Biochemist: Our target is acyl carrier protein from Curvibacter, and the binder is an antibody Fv facing a largely helical patch.

Target: MNIEHQVQQILIDKFHVDRALIQPGATLQDLGLDSLSLMEFVFALEDAFTVRIPEERVESARERLTLEELCSIIREHVGQHSAA

Starting design: VH: EVQLVESGPALVKPTQTLTLTCSFSGFSLSTSGEAVSWIRQPPGKALEWLALIFDLGSSDYITYSSSLKTRLTISKDTSKSQVVLTMTNMDPVDTATYYCARFLSSRRSPDPSSGLWGRGTLVTVSS VL: QPVLTQPPSASGTPGQRVTISCSGSSSIIGGNDISWYQQVPGTAPKLLIYGDNKRPSGVPDRFSGSKSATSASLAISGLQSEDEADYYCAALALSYNLRWVFGGGTKLTVL

What does that site offer?

Structural biologist: Exposed hydrophobic residues, Leu36, Met39 and Phe43, bordered by charged Asp34, Glu40 and Arg62. Target residues go unprefixed, H: and L: mark the binder's heavy and light chains, and each chain is numbered sequentially. Every structure and outcome here is computed, not measured. Each trial builds on the best design so far, the reference.

Biochemist: What does H:G33T + H:Y61F + H:S105F + L:L92S do to the interaction?

Structural biologist: H:Gly33 grazes Glu40, H:Tyr61 rests on Met39, and H:Ser105 and L:Leu92 flank Leu36, with L:Leu92's backbone hydrogen-bonding to Ser35. The predicted interaction loosens greatly. No reliable pose emerges, so crowding or uncovering Leu36 is only a guess.

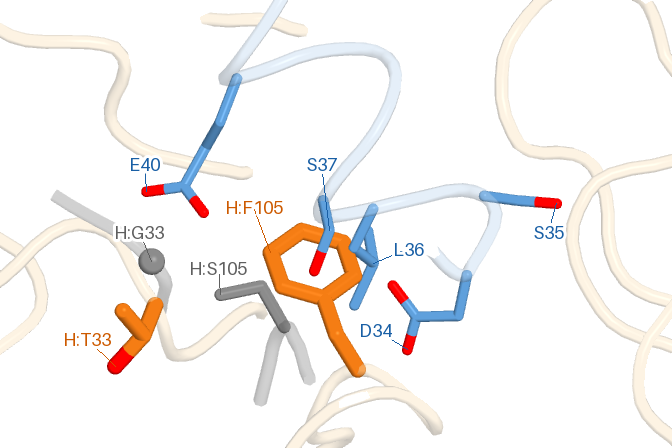
H:S105F + H:G33T overlaid on the reference pose near Leu36 and Glu40, with old side chains gray, new ones orange and target residues blue. Dashes in these pictures mark polar contacts in a single prediction; the text follows the consensus of the predictions, so the two can differ.

Biochemist: Rate H:Y61I + H:S105M + H:S106N: helps, hurts, or neutral?

Structural biologist: The originals contact Met39, Leu36 and Asp34, respectively. It hurts predicted binding badly. The binder cannot be placed confidently, leaving no contacts to explain why.

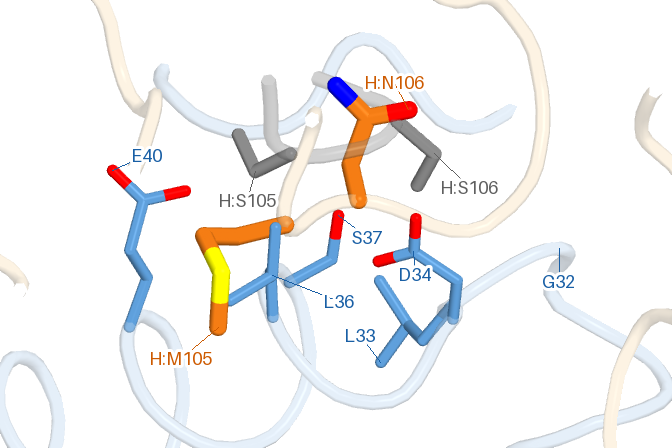
H:S105M + H:S106N overlaid on the reference pose near Asp34 and Leu36.

Biochemist: Is binding preserved with H:S106Y + L:W100L?

Structural biologist: H:Ser106's backbone hydrogen-bonds to Asp34; L:Trp100 has no lasting contact. Predicted binding is preserved and improved, making this the reference. H:Tyr106 keeps the bond and lies against Asp34, while neighbouring H:Arg107 reaches Leu31 and Gly32. Covering more of this target loop probably helps, though L:Leu100, still without steady contact, could contribute indirectly.

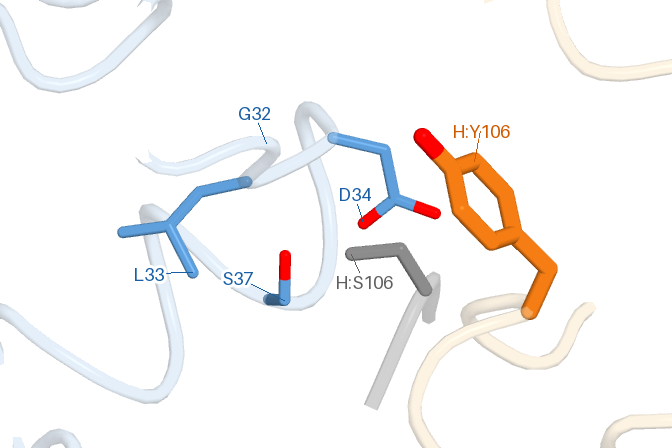
H:S106Y beside Gly32, Leu33 and Asp34.

Biochemist: What does H:F103L + H:R108Y + L:N97G do?

Structural biologist: H:Phe103 brushes Leu36, H:Arg108 forms a salt bridge with Glu40, and L:Asn97 has no steady partner. It tightens the modelled interaction, and all three edits carry forward. H:Tyr108 hydrogen-bonds to Glu40 and packs against it and Phe15, L:Gly97's backbone bonds to Glu59, and H:Leu103 still just brushes Leu36. Tyrosine may repay the lost salt bridge by combining packing with a polar contact.

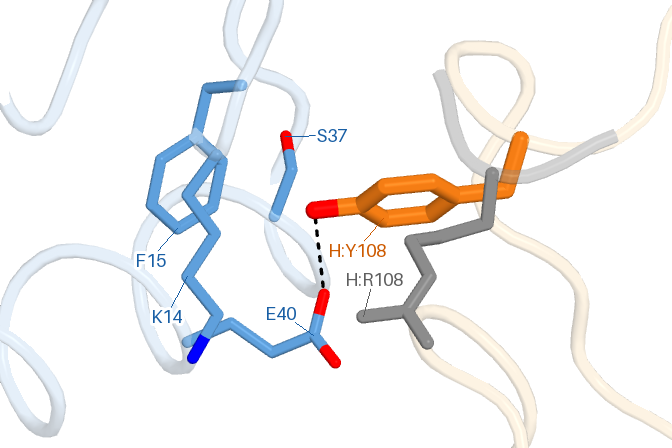
H:R108Y beside Phe15 and Glu40.

Biochemist: How would you rate H:F54Y + H:Y61V?

Structural biologist: H:Phe54 sits against Leu36, Met39 and Glu40; H:Tyr61 touches Met39 and now hydrogen-bonds to Glu55. It hurts predicted binding. H:Tyr54 bonds to Leu36's backbone but leaves Glu40, and H:Val61 trades Glu55 for Phe43. H:Gly33 also loses a backbone bond to Glu40, so disturbed polar contacts may outweigh the gains.

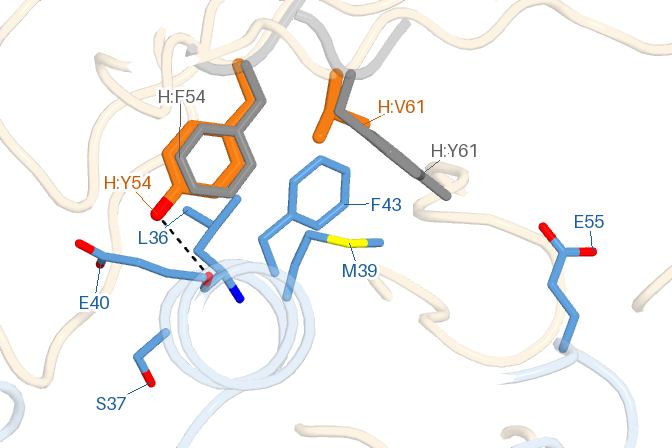
H:F54Y + H:Y61V beside Leu36, Met39, Phe43 and Glu55.

Biochemist: Does binding hold with H:F54W + L:G31Q?

Structural biologist: H:Phe54 has those same partners, and L:Gly31's backbone bonds to Arg62. No, predicted binding is sharply reduced. H:Trp54 adds Phe43, and L:Gln31 bonds to Gln29 and Glu63, but L:Asp33's salt bridge to Arg62 and H:Gly33's bond to Glu40 disappear. The extra bulk may displace more valuable contacts.

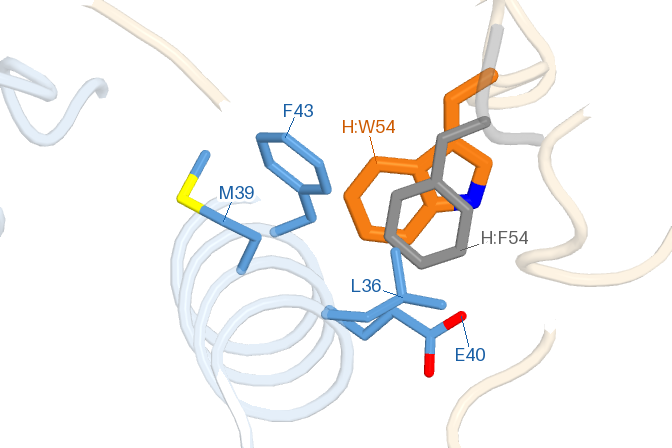
H:F54W beside Leu36, Met39, Glu40 and Phe43.

Biochemist: What happens with H:F54Y + H:L103I + H:S105T + H:Y108R?

Structural biologist: The first three originals border Leu36, with H:Ser105 also bonding to Asp34; H:Tyr108 contacts Phe15 and Glu40. The computed interaction loosens greatly. H:Tyr54 bonds to Glu40 and H:Arg108 restores its salt bridge there, but Phe15 packing goes, and H:Thr105 lacks the Asp34 bond. Pairing with Glu40 apparently cannot compensate.

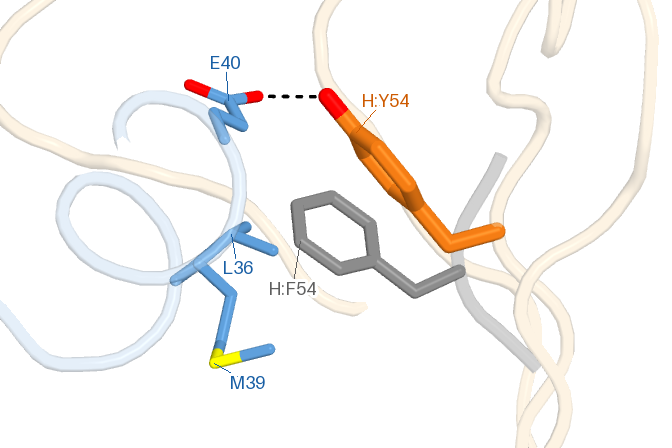
H:F54Y beside Leu36, Met39 and Glu40.

Biochemist: Does H:V36I + H:F54M + H:L104A + L:Y96R help, hurt, or neither?

Structural biologist: H:Val36 has no steady contact, H:Phe54 covers Leu36, Met39 and Glu40, H:Leu104 skims Leu36, and L:Tyr96's backbone bonds to Glu59. It helps predicted binding and becomes the reference. H:Met54 retains Leu36 and Glu40, L:Arg96 keeps the backbone bond, and L:Ser95 gains a hydrogen bond to Glu59. Flexible methionine may fit better than the rings, and arginine may suit the acidic surroundings, but neither edit is isolated.

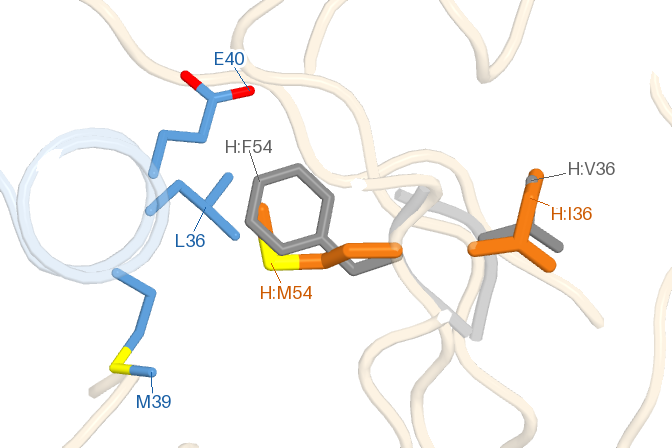
H:F54M + H:V36I shown with Leu36, Met39 and Glu40.

Biochemist: Is binding preserved with H:Y61L + L:N32Q + L:L92S + L:L94Y?

Structural biologist: H:Tyr61 meets Met39, L:Asn32 grazes Ser35 and Arg62, and L:Leu92 holds Ser35 and Leu36. L:Leu94 lies against Met39 and Val58, pairing backbones with Ser60. No, predicted binding falls steeply. There is no dependable pose; reshaping several hydrophobic contacts together may be responsible.

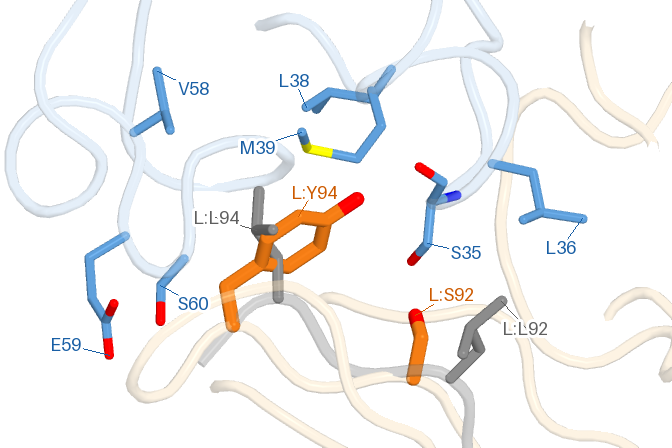
L:L94Y + L:L92S overlaid on the reference pose near Ser35, Leu36, Met39 and Val58.

Biochemist: Say what H:T31W + H:S32R + L:R96H + L:L98N does.

Structural biologist: H:Thr31 and H:Ser32 skim Glu40, L:Arg96 bonds to Glu59, and L:Leu98 covers Ser35 and Met39. It greatly loosens the predicted interaction. H:Arg32 gains a Glu40 salt bridge and reaches Lys14 and Phe15, but H:Trp31 and L:Asn98 find no steady partner, and L:His96 loses the Glu59 bond. Lost packing around Met39 is a plausible cost.

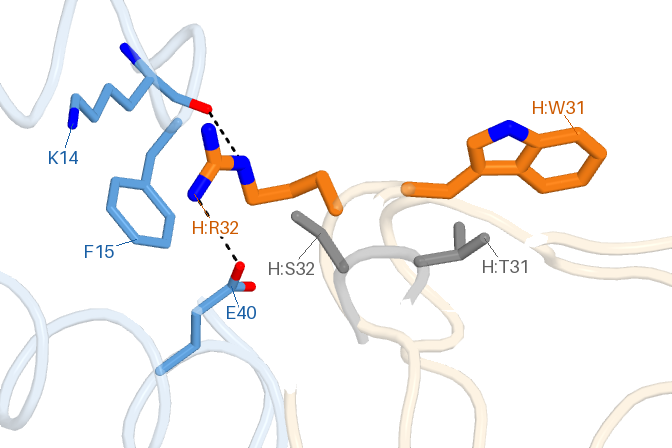
H:S32R + H:T31W shown with Lys14, Phe15 and Glu40.

Biochemist: How does H:S105G + L:S95G rate?

Structural biologist: H:Ser105 bonds to Asp34 and touches Leu36; L:Ser95 bonds to Glu59. It hurts badly in the prediction. Both glycines make only glancing contact, and L:Arg96's bond to Glu59 goes too. Serine hydroxyls suit these carboxylates, so their removal probably matters, as may glycine's added flexibility.

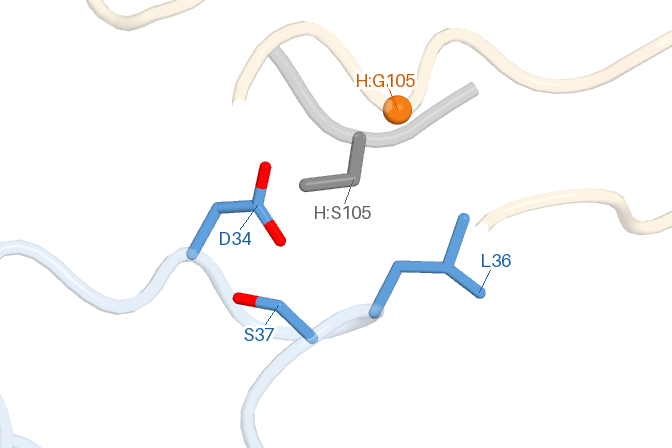
H:S105G beside Asp34, Leu36 and Ser37.

Biochemist: Does H:L56I + H:S58A + H:A104G preserve binding?

Structural biologist: H:Leu56 spans Glu40 and Phe43, H:Ser58 brushes Phe43, and H:Ala104 brushes Leu36. No, modelled binding is reduced. H:Ile56 keeps only Phe43, H:Ala58 has no steady contact, and L:Ser95's Glu59 bond disappears. Isoleucine branches nearer the backbone and may span the patch less well.

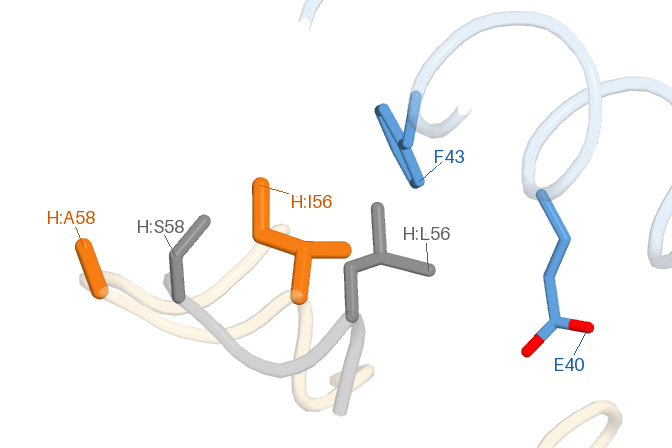
H:L56I + H:S58A beside Glu40 and Phe43.

Biochemist: What does H:S32R + H:A35S + H:L56I do to the interaction?

Structural biologist: H:Ser32 grazes Glu40, H:Ala35 grazes Leu36, and H:Leu56 covers Glu40 and Phe43. The predicted interaction becomes much looser. H:Arg32 reaches Lys14 and Glu40, but H:Ile56 again misses Glu40, and H:Arg107 stops packing against Gly32 and Leu33. The new arginine may shift the binder away from that loop.

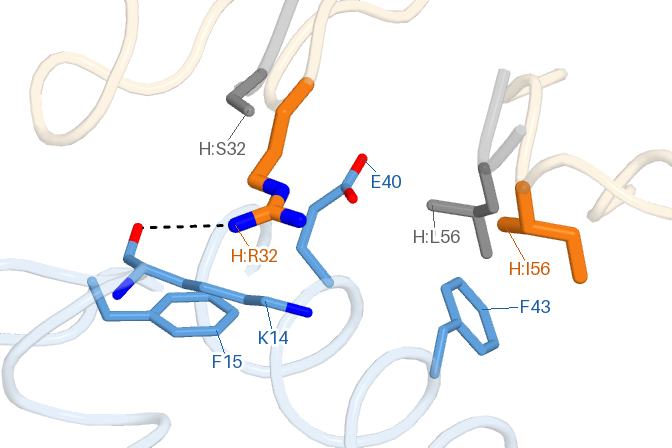
H:S32R + H:L56I beside Lys14, Glu40 and Phe43.

Biochemist: Rate H:S105T + L:R96E.

Structural biologist: H:Ser105 engages Asp34 and Leu36; L:Arg96's backbone bonds to Glu59. It hurts predicted binding. H:Thr105 keeps Asp34 but loses Leu36. L:Glu96 keeps its bond yet brings negative charge beside Glu59, and L:Ser95's bond is lost. Repulsion and poorer packing could both contribute.

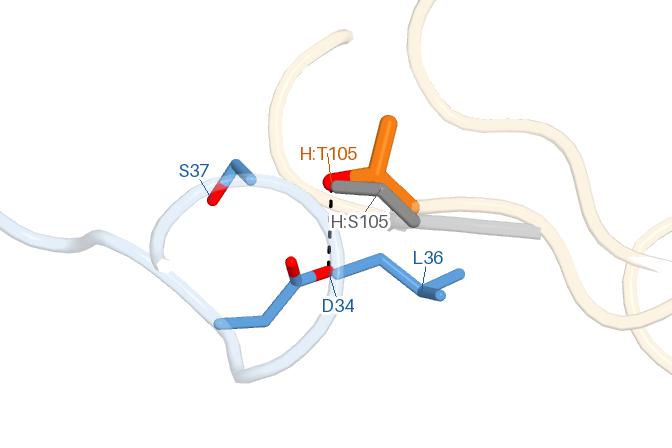
H:S105T beside Asp34, Leu36 and Ser37.

Biochemist: Is binding maintained with H:S58F + L:D33Y?

Structural biologist: H:Ser58 skims Phe43; L:Asp33 pairs with Arg62 while sitting near like-charged Asp34. No, computed binding drops greatly. H:Phe58 finds no steady partner, and L:Tyr33 rests on Gln29 and Asp34. Losing the salt bridge probably costs more than relieving the repulsion saves.

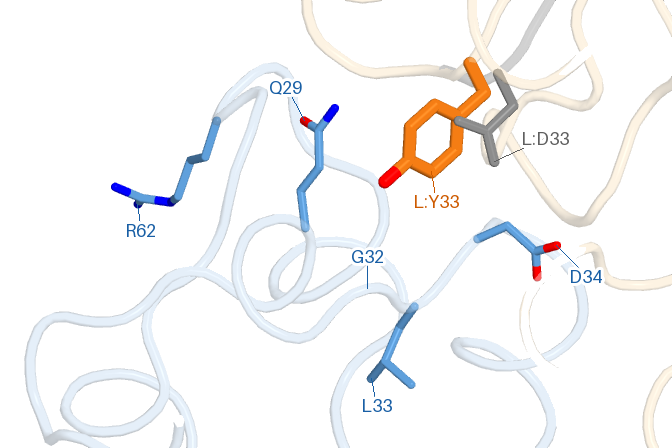
L:D33Y beside Gln29, Asp34 and Arg62.

Biochemist: What is the effect of H:S58F + H:Y61P + H:R107P + L:G30D?

Structural biologist: H:Ser58 skims Phe43, H:Tyr61 meets Met39, H:Arg107 bonds to the backbones of Phe15 and Gly32, and L:Gly30 grazes Gln29. The modelled interaction loosens severely. H:Phe58 and H:Pro61 reach Phe43, but H:Pro107 merely touches Asp34, and L:Asp30 approaches acidic Glu63. Proline cannot donate arginine's hydrogen bonds, a likely cost alongside the repulsion.

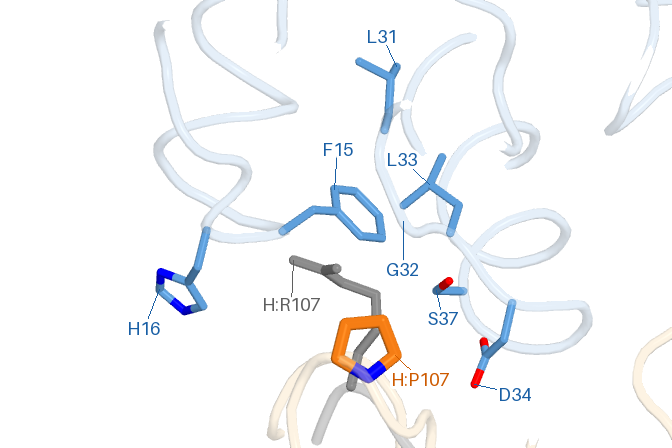
H:R107P beside Phe15, Gly32 and Asp34.

Biochemist: Helps, hurts, or neutral for H:L103G + H:Y108W + L:D33S + L:S95D?

Structural biologist: H:Leu103 brushes Leu36, H:Tyr108 lies against Phe15 and Ser37, L:Asp33 pairs with Arg62, and L:Ser95 bonds to Glu59. It hurts predicted binding severely. Without a trustworthy pose, I can only suspect the removed salt bridge and added acid near Glu59.

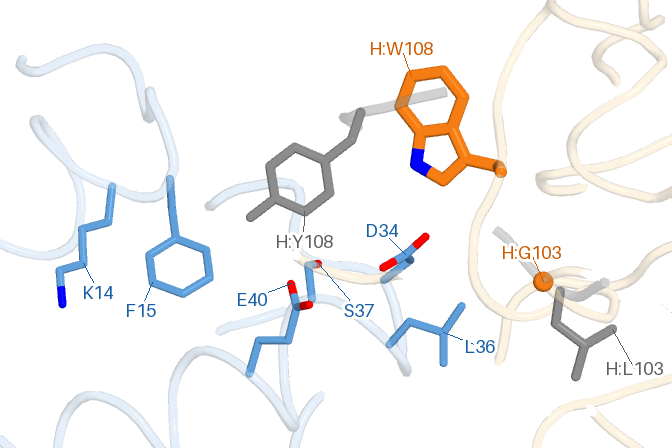
H:Y108W + H:L103G overlaid on the reference pose near Phe15, Leu36 and Ser37.

Biochemist: Is binding preserved with H:S58G + L:R96I?

Structural biologist: H:Ser58 lightly touches Phe43, and L:Arg96's backbone bonds to Glu59. No, predicted binding is reduced. H:Gly58 has no steady contact, and L:Ile96 only grazes Glu55 and Glu59. Losing both the bond and the positive charge may explain it.

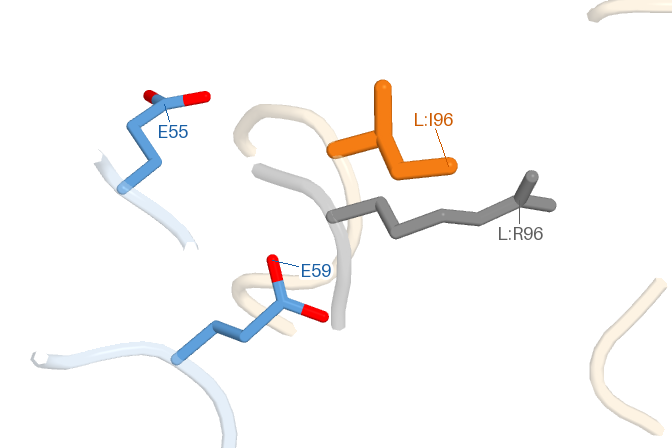
L:R96I beside Glu55 and Glu59.

Biochemist: Which design comes out best overall?

Structural biologist: The one carrying H:V36I + H:F54M + H:F103L + H:L104A + H:S106Y + H:R108Y + L:Y96R + L:N97G + L:W100L. Its predicted binding is far better than the start's, with moderate confidence in the interface.

Its sequence: VH: EVQLVESGPALVKPTQTLTLTCSFSGFSLSTSGEAISWIRQPPGKALEWLALIMDLGSSDYITYSSSLKTRLTISKDTSKSQVVLTMTNMDPVDTATYYCARLASYRYSPDPSSGLWGRGTLVTVSS VL: QPVLTQPPSASGTPGQRVTISCSGSSSIIGGNDISWYQQVPGTAPKLLIYGDNKRPSGVPDRFSGSKSATSASLAISGLQSEDEADYYCAALALSRGLRLVFGGGTKLTVL

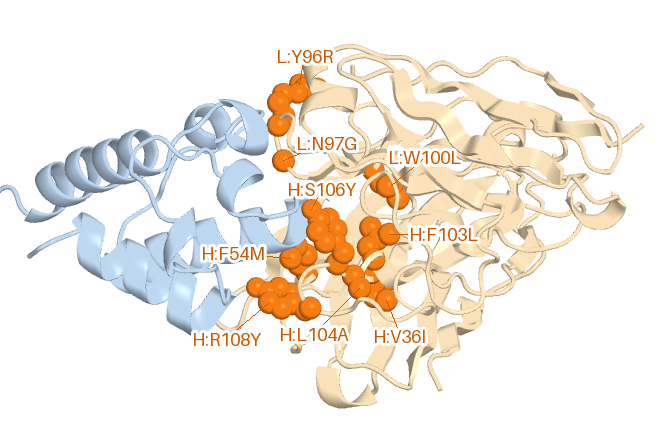
The whole final complex, with the target pale blue, the binder pale orange and side chains changed from the start as orange spheres.

Biochemist: So what does this target want from a binder?

Structural biologist: Since the edits come in groups, individual preferences are inferences. The predictions favor hydrophobic cover over Leu36, Met39 and Phe43 from H:Met54, H:Leu56, H:Tyr61, L:Leu92, L:Leu94 and L:Leu98. Beside that, they favor small, polar H:Ser105 between Asp34 and Leu36, aromatic H:Tyr106 and H:Tyr108 against Asp34 and Phe15, and H:Arg107 donating hydrogen bonds to the target's backbone. At the rim, they favor acidic L:Asp33 opposite Arg62, with L:Ser95's hydroxyl and basic L:Arg96 near Glu59.

They disfavor larger rings at H:54, replacing H:Ser105 or H:Tyr61, making those light-chain leucines polar, and adding acids near Glu59 or Glu63. Above all, they disfavor new peripheral contacts that come at the expense of the central packing and its surrounding hydrogen bonds.